Interviewer: The target is a putative restriction endonuclease domain-containing protein from Nocardiopsaceae.

Target sequence: MSPLTRSLTALGLPTFKGDEDHPAPPSERPYPPEGERSTSPDRGDERIRRKHRYEARRLATVGDENDPTNGDDMSVPVTDDPVVFGTRVSIPLPPQGGFTAEDLDRIPDLPPHTELIDGSLVLVSPQQRFHMFVLKLLEQRLDAQIPQELRTYREMTVRIGERQRPEPDLMLVRAEERKALHNTWVEPHVVELVVEVVSPESEVRDIERKPQIYAEAGIPHFWLVEEESEGEPVVHTYELDPLNKVYANLRSHRGRLGVTAPCALDIDLTRIRRYY

Starting minibinder: MDVLEFGNIDFDPDKSAEEQYRDLAEDVEEIFEEEGMSEESKEIFLDFLRSYKKYLKERVDELRRR

Computed backbone of the complex, before any changes:
């Protein structure tokens, strides 16, 4: 199974059909707007047929069944990549008020690192090497300096509220009892620091809304990491104003990141250059 | 109603993510209007659909560079 087919299969969404719809070259003339289509019966019939391509049905959910896929055979159709061609695609319908934090665990085949922000499921773009390298640097340097009661976490969601379950790029979390080892999430009250790395594809949601969510959750420290010049990070550190539930006290760190909270840290940011 | 199921949907790897989003969004809006679903649910679903088309396009582009 190709990497493309595996990724699409993980979503439960349509797979690649490259040969059947060879696209025409882009027209140099503007297309008529779809709203300019004739009101003729033929165009009305076309809209009706497209509606019939979409049906609502109930999927078995994790809530009252073991695993919905256990009741089905290993539904790879006759061909090696049947999900690439003509496969039905099931996209979850949000309940009233949107999806919930619990739904992240219930919806099958969500892409890795899917987040819940304000009741919406948010998929993550592929990471650039800078993103990977700066997180690798920060994780290693934090692990070397944090006190015994703190842990670095990556790839773990924070259950902030019914409509809020983000996945920070990196966190410092207070150590928990071993029985929490199998949880797929952490509670916000044990999170001391959240780190987010801005990418070129970052949207307003990632830059503005997520910090607001972290601050409203009472997370004491927030770092926003940007690439300021080619391959050189800048780390913007913020502290929670607990009265107003906003991040304040912005400081920007270049070359070296020295702070006393959440604990004493002194990080040589130029060490990222060793990964290039 | 737990899912919206799409049959016979083609993914065109040469269209932009925005073009592929628009190809489906018009139909989804009509379905939501006919079913009387709230504007909030529609906005959330369309937001996911846009994110999904972007994600899919990015994955396809990454794999085709091989």
């Amino acid at each position: 199974m190709s990497p493309l087919t595996r990724s699409l299969t993980a979503l439960g969404l349509p797979t690649f059909k490259g040969d059947e719809d060879h696209p025409a070259p882009p027209s140099e003339r503007p297309y008529p707007p779809e709203g300019e289509r004739s009101t003729s019966p033929d165009r009305g019939d076309e809209r009706i047929r497209r509606k019939h391509r979409y049906e609502a049905r109930r999927l078995a959910t994790v809530g009252d069944e073991n695993d919905p896929t256990n009741g089905d055979d290993m539904s790879v159709p006759v061909t090696d990549d049947p999900v690439v061609f003509g496969t039905r695609v099931s996209i979850p319908l949000p309940p009233q008020g949107g999806f919930t934090a619990e739904d992240l665990d219930r919806i099958p085949d969500l892409p890795p690192h899917t987040e819940l922000i304000d009741g919406s499921l948010v998929l993550v773009s592929p990471q650039q090497r800078f993103h990977m390298f700066v997180l690798k640097l920060l994780e290693q340097r934090l692990d070397a300096q944090i006190p015994q009661e703190l842990r670095t976490y990556r790839e773990m969601t924070v259950r902030i509220g019914e409509r809020q379950r983000p996945e920070p790029d990196l966190m410092l979390v207070r150590a928990e009892e071993r029985k929490a080892l199998h949880n797929t999430w952490v509670e916000p009250h044990v999170v001391e620091l959240v780190v987010e790395v801005v990418s070129p594809e970052s949207e307003v949601r990632d830059i503005e809304r997520k910090p607001q969510i972290y601050a409203e959750a009472g997370i004491p420290h927030f770092w926003l990491v940007e690439e300021e010049s080619e391959g050189e990070p800048v780390v913007h550190t913020y502290e929670l104003d607990p009265l107003n539930k906003v991040y304040a006290n912005l400081r920007s760190h270049r070359g070296r990141l020295g702070v006393t909270a959440p604990c004493a840290l002194d990080i040589d940011l130029t060490r990222i250059r060793r990964y290039y | 109603m737990d899912v919206l199921e799409f049959g016979n949907i083609d993914f065109d790897p040469d269209k932009s993510a925005e073009e592929q989003y628009r190809d489906l969004a018009e139909d989804v809006e009509e379905i939501f209007e006919e079913e009387g679903m709230s504007e909030e649910s529609k906005e959330i679903f369309l937001d996911f659909l846009r994110s999904y088309k972007k994600y899919l396009k990015e994955r396809v582009d990454e794999l085709r560079r091989r």

Designer: Every structure and binding outcome here is computed rather than measured.

Interviewer: Evaluate the binder mutations phenylalanine 45 to serine and tyrosine 55 to phenylalanine: better, worse or equivalent?

Designer: Better, by prediction, so this becomes the baseline. Ser45 only grazes target Ile91 through Pro94, where the ring used to rest. Phe55, lacking the hydroxyl, keeps target Leu123 but leaves Pro111. The binder shifts, and these contacts don't readily explain the gain.

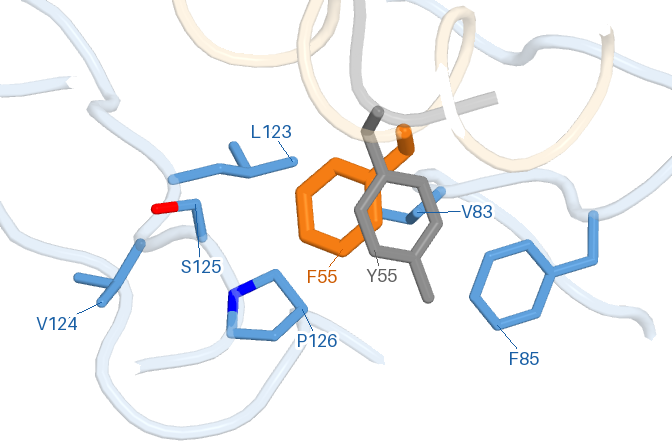
Tyrosine 55 to phenylalanine near target Leu123 and Val124, with the old side chain gray, the new orange and the target blue. Throughout, dashed lines are the polar contacts of just the one model drawn; the description keeps to bonds found in a majority of the models.

Interviewer: Does glutamate 40 to glutamine with arginine 50 to aspartate improve or worsen binding?

Designer: It worsens predicted binding. Gln40 still meets target Gly97. Position 50 trades a like-charge neighbor, target Arg205, for another, Glu203, which may repel the new acid.

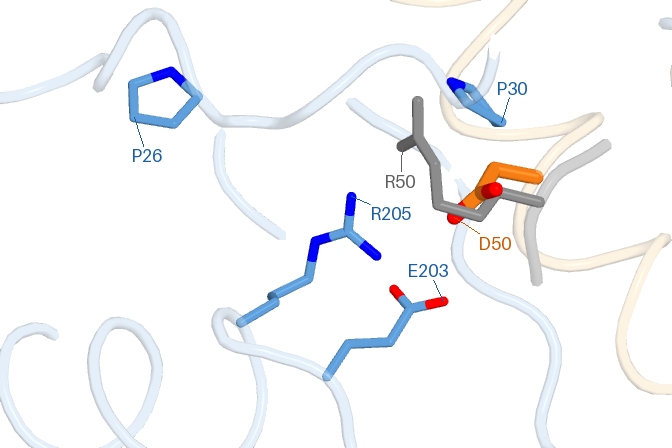
Arginine 50 to aspartate near target Glu203 and Arg205.

Interviewer: Would glutamate 39 to isoleucine with serine 45 to aspartate bind any differently?

Designer: Yes, far more weakly in the prediction, with no reliable placement. Binder Glu39 has no steady partner to lose, while Asp45 may push a charge against the target's hydrophobic Ile91 to Pro94 stretch.

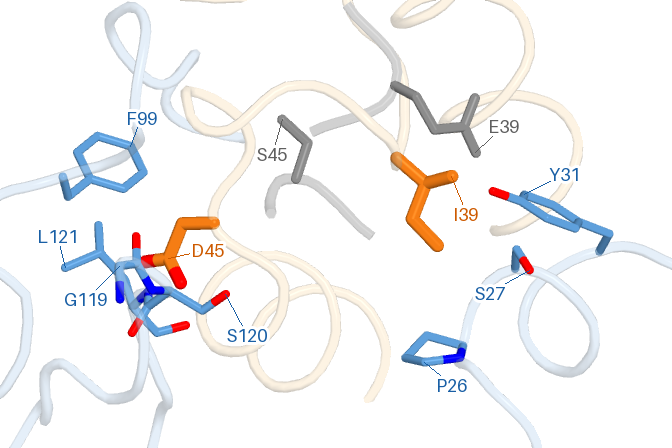
Serine 45 to aspartate and glutamate 39 to isoleucine, overlaid on the earlier pose with target Tyr31, Phe99 and Leu121.

Interviewer: Should lysine 54 to tyrosine be considered a downgrade?

Designer: No, a predicted upgrade, and the new baseline. Tyr54 keeps the lysine's contacts with target Ser125 and Glu201 and adds Pro126, plausibly because aromatic rings stack well on proline. As the binder shifts, its Asp23 and Glu26 also form salt bridges with target Arg49.

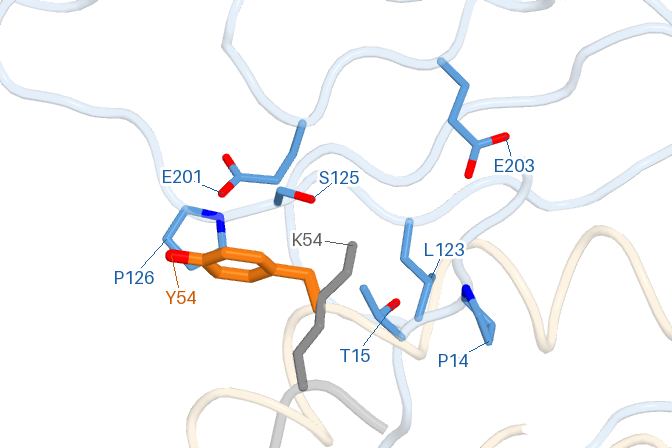
Lysine 54 to tyrosine near target Ser125, Pro126 and Glu201.

Interviewer: Predict which way aspartate 27 to asparagine with arginine 50 to glycine shifts affinity.

Designer: Sharply downward, by prediction, and no dependable complex emerges. The mutations remove the charges behind salt bridges from binder Asp27 to target Arg49 and from binder Arg50 to target Glu203. Glycine may also loosen the second helix, so either could be responsible.

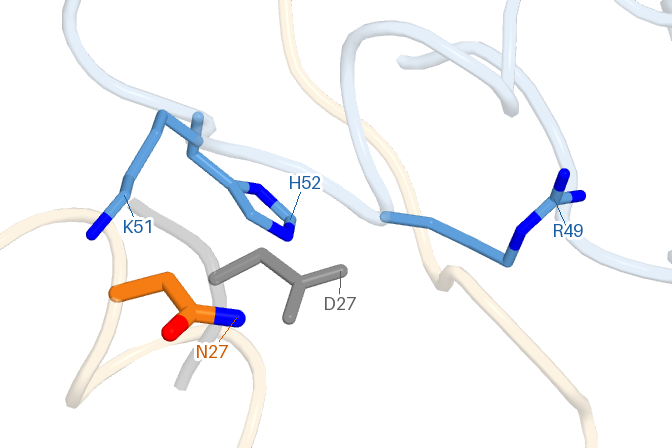
Aspartate 27 to asparagine near target Arg49, Lys51 and His52.

Interviewer: Does glutamate 5 to tyrosine with aspartate 23 to tryptophan help or hurt?

Designer: It hurts predicted binding badly. On the binder's strand, Tyr5 keeps the backbone hydrogen bond to target Glu55 but loses the salt bridges to Arg57 and Arg88. Trp23 leaves target Arg49 for Arg50. Aromatic bulk seems a poor substitute for acids facing these arginines.

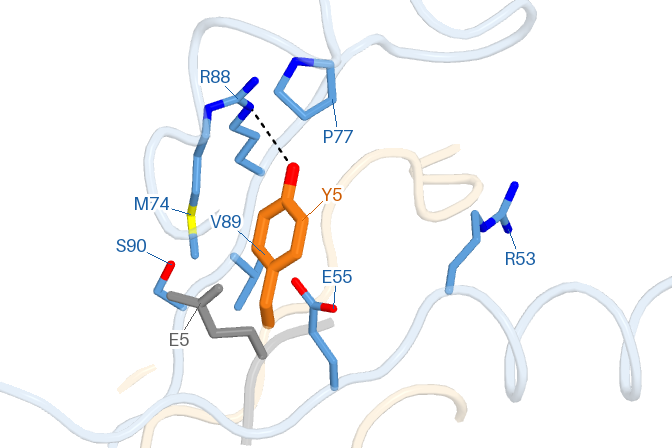
Glutamate 5 to tyrosine near target Glu55, Arg88 and Ser90.

Interviewer: Evaluate leucine 49 to tyrosine with leucine 56 to phenylalanine: better, worse or equivalent?

Designer: Far worse, as modelled, with the placement uncertain. In the baseline, Leu49 rests against target Ile91 and Leu56 has no steady target partner. Larger rings might crowd the interface or the binder's own core.

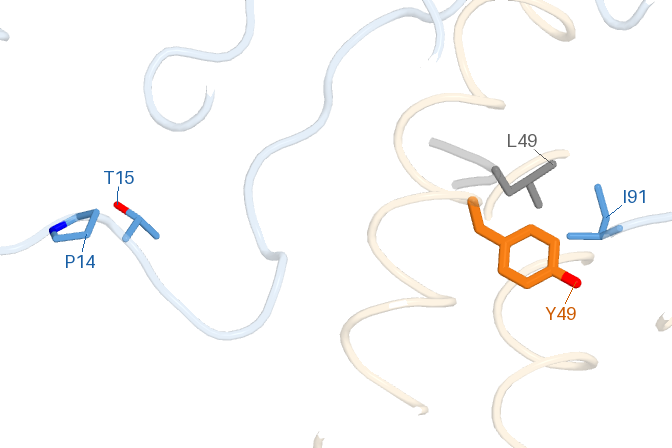
Leucine 49 to tyrosine near target Pro14, Thr15 and Ile91.

Interviewer: Does leucine 4 to proline with aspartate 27 to glutamate improve or worsen binding?

Designer: It greatly worsens predicted binding, leaving no trustworthy pose. Binder Leu4 touches target Tyr54, Ala56 and Leu93 and pairs with the backbone of Ile91. Proline lacks an amide hydrogen and probably disrupts that pairing. The longer Glu27 might also disturb the bonds to target Arg49 and His52.

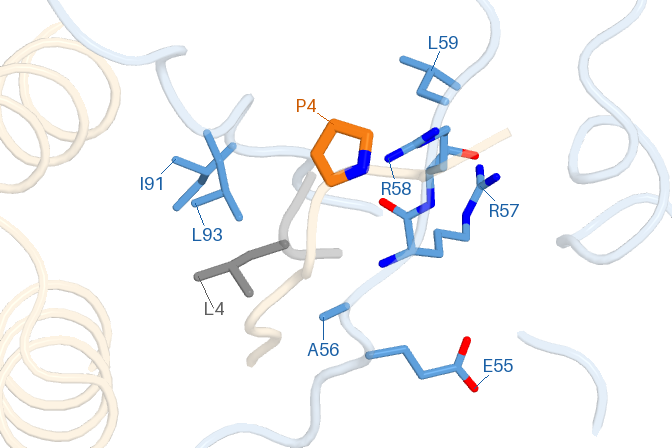
Leucine 4 to proline, overlaid on the earlier pose with target Ala56, Ile91 and Leu93.

Interviewer: Would methionine 1 to phenylalanine with asparagine 8 to proline bind any differently?

Designer: Yes, more strongly by prediction, and both carry forward. Phe1 keeps the backbone bond to target Leu59 and gives up Pro92 while reaching Asp103 and Arg106, perhaps covering that helix better. Pro8 exchanges a backbone bond to target Thr87 for contact with Arg88. Their contributions can't be separated here.

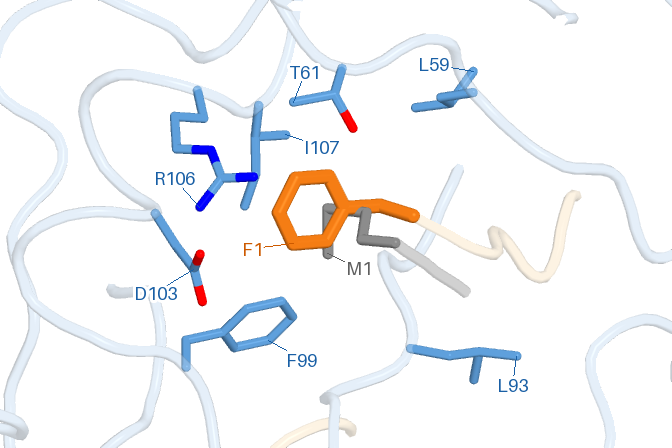
Methionine 1 to phenylalanine near target Asp103, Arg106 and Ile107.

Interviewer: Is isoleucine 9 to leucine with tyrosine 52 to alanine a downgrade?

Designer: No, a computed upgrade, which becomes the baseline. Leu9 keeps the backbone bond to target Thr87 and settles against it, leaving His52 and Val89. Ala52 merely brushes target Val83 and Leu123, whereas tyrosine lay against Val89 and Leu123. These reduced contacts don't explain the improvement.

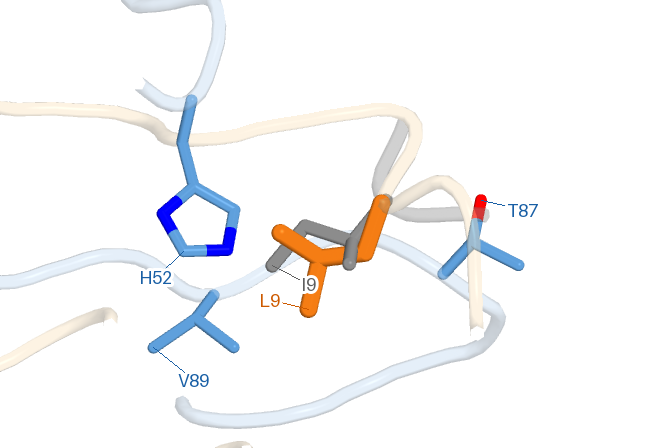
Isoleucine 9 to leucine near target His52, Thr87 and Val89.

Interviewer: Which way does leucine 9 to methionine with leucine 24 to tyrosine shift affinity?

Designer: Downward, by prediction. Met9 abandons target Thr87 for Tyr31, and Tyr24 moves from target His52 to Val89. Losing the loop's backbone bond to Thr87 may contribute.

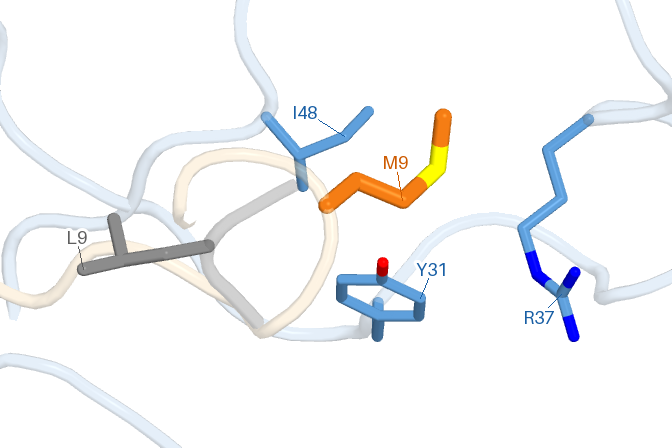
Leucine 9 to methionine near target Tyr31, Arg37 and Ile48.

Interviewer: Does serine 38 to phenylalanine with glutamate 40 to threonine help or hurt?

Designer: It is predicted to hurt severely. Loop position 38 has no steady target contact either way, and Thr40 loses target Gly97. The binder shifts, and its strand loses backbone bonds to target Arg57 and Leu59, suggesting an indirect effect.

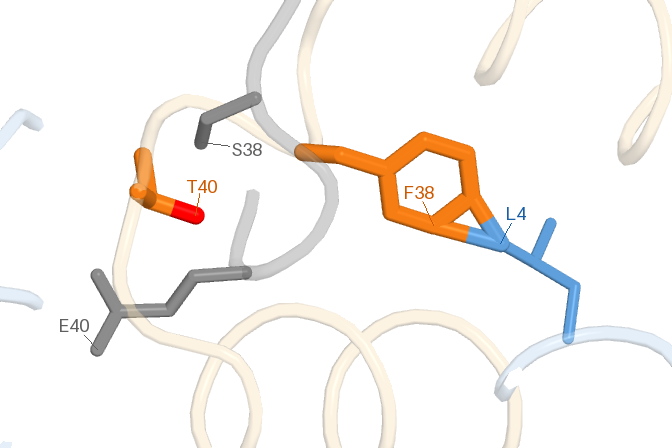
Glutamate 40 to threonine and serine 38 to phenylalanine, shown with target Leu4.

Interviewer: Evaluate phenylalanine 11 to valine with aspartate 14 to glutamate: better, worse or equivalent?

Designer: About equivalent in the prediction, so the baseline stays. Neither loop position steadily engages the target before or after, which may explain the tolerance.

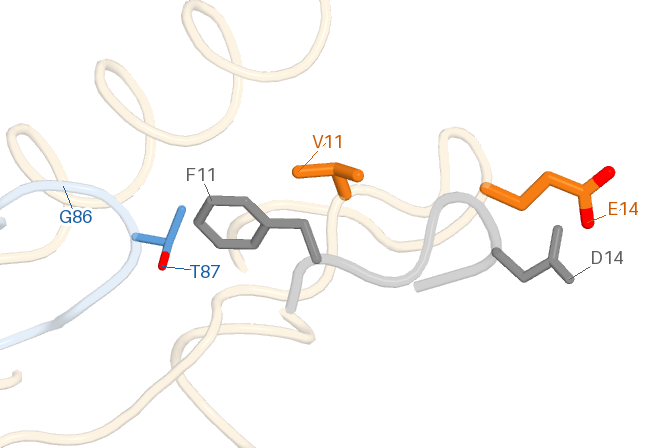
Phenylalanine 11 to valine and aspartate 14 to glutamate, shown with target Gly86 and Thr87.

Interviewer: Does phenylalanine 6 to leucine with aspartate 10 to glutamine improve or worsen binding?

Designer: Neither; the prediction looks neutral, and the pair isn't kept. Leu6 loses the ring's contacts with target His52, Tyr54 and Ile91 but retains the backbone bond to Val89. Position 10, previously free, now touches target Val84.

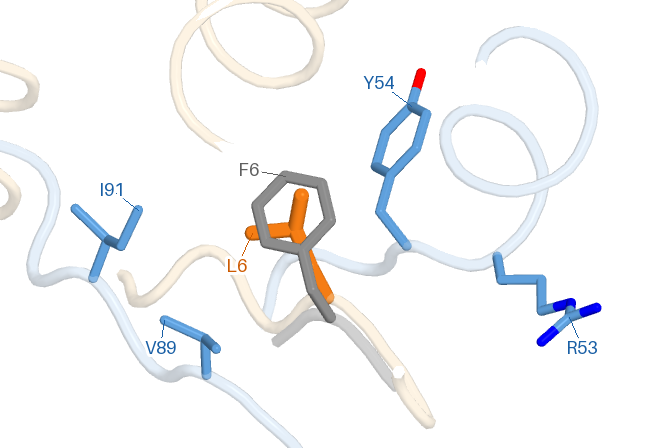
Phenylalanine 6 to leucine near target Tyr54, Val89 and Ile91.

Interviewer: Would phenylalanine 6 to tyrosine with arginine 50 to leucine bind any differently?

Designer: Yes, more weakly, as modelled. Tyr6 keeps its backbone bond but leaves target His52, Tyr54 and Ile91 to hydrogen-bond with Arg53, perhaps because its hydroxyl resists burial. Leu50 loses target Glu203 and only skims Arg205. Either mutation could be the cause.

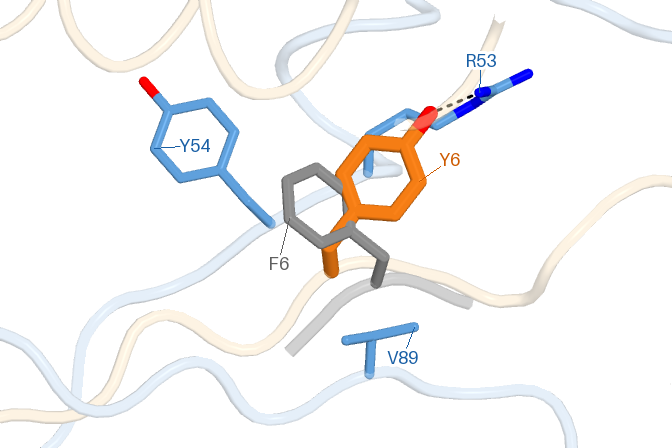
Phenylalanine 6 to tyrosine near target Arg53, Tyr54 and Val89.

Interviewer: Is phenylalanine 1 to methionine with glutamate 5 to aspartate a downgrade?

Designer: No, a lateral move by prediction, so the baseline holds. Met1 keeps target Leu59 and Ile107, trading Asp103 and Arg106 for Thr61 and Pro92. Asp5 retains the salt bridge to target Arg57 and adds one to Arg88, so a shorter acid seems adequate.

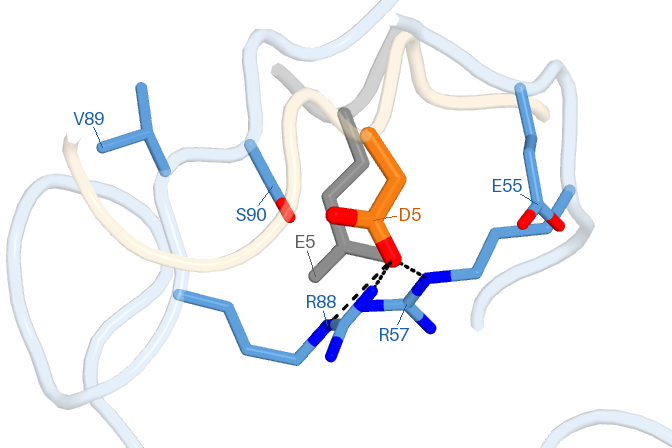
Glutamate 5 to aspartate near target Glu55, Arg57 and Arg88.

Interviewer: Predict which way aspartate 2 to glutamate with phenylalanine 6 to leucine shifts affinity.

Designer: Neither way; expected affinity is about unchanged, and the baseline stays. Glu2 loses the salt bridge to target Arg58 but still pairs with Leu93. Leu6 keeps target Val89 and Ile91 while losing His52 and Tyr54. Backbone pairing may matter more here than the exact side chains.

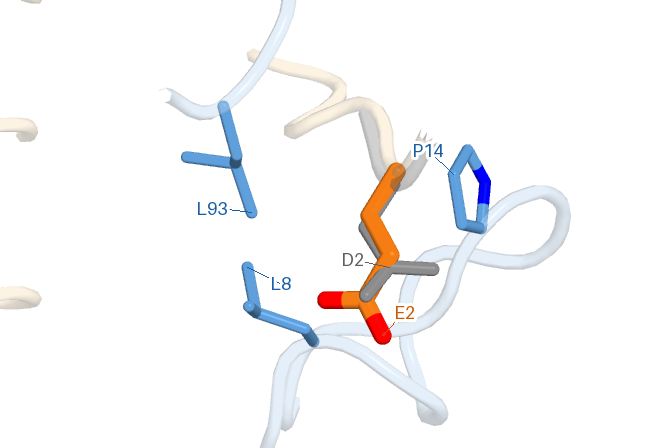
Aspartate 2 to glutamate near target Leu8, Pro14 and Leu93.

Interviewer: Which design is best overall?

Designer: The one from round ten, predicted to bind far better than the start, with a confidently modelled interface. It carries Phe1, Pro8, Leu9, Ser45, Ala52, Tyr54 and Phe55.

Final sequence: FDVLEFGPLDFDPDKSAEEQYRDLAEDVEEIFEEEGMSEESKEISLDFLRSAKYFLKERVDELRRR

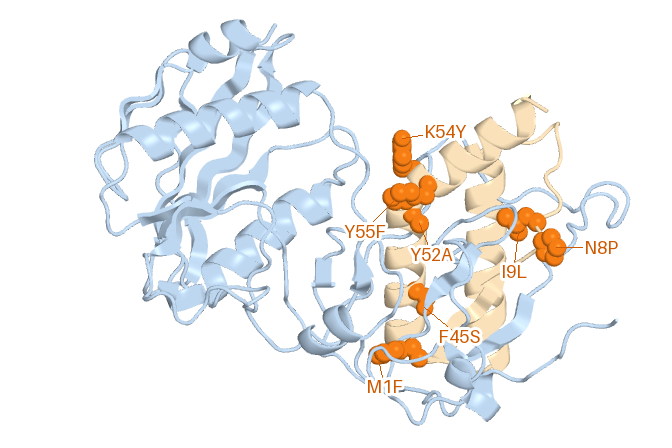
The final complex, with the target pale blue, the binder pale orange and side chains changed from the start as orange spheres.

Interviewer: What does this target want from a binder?

Designer: The predictions favor a strand at binder positions 1 to 6 that pairs with the target strands around Arg57 and Ile91. It suits phenylalanine or methionine at 1, leucine at 4, acids at 2 and 5, and phenylalanine or leucine at 6. On the first helix, they favor acids facing target Arg49, including Asp27, although Asp23's contacts can lapse in neutral rounds.

On the second helix, hydrophobic Ile44, Phe48, Leu49 and Phe55 cover the target surface around Ile91, Phe99 and Leu123. Tyrosine at 54, against target Pro126, is the only gain isolated to one mutation. Small, uncharged residues are accommodated at binder positions 45 and 52.

The predictions disfavor variants with proline at 4, aspartate at 45, a replaced Arg50, or aromatics at 5, 23, 38 or 49. Each comes paired with another mutation, so individual blame remains an inference.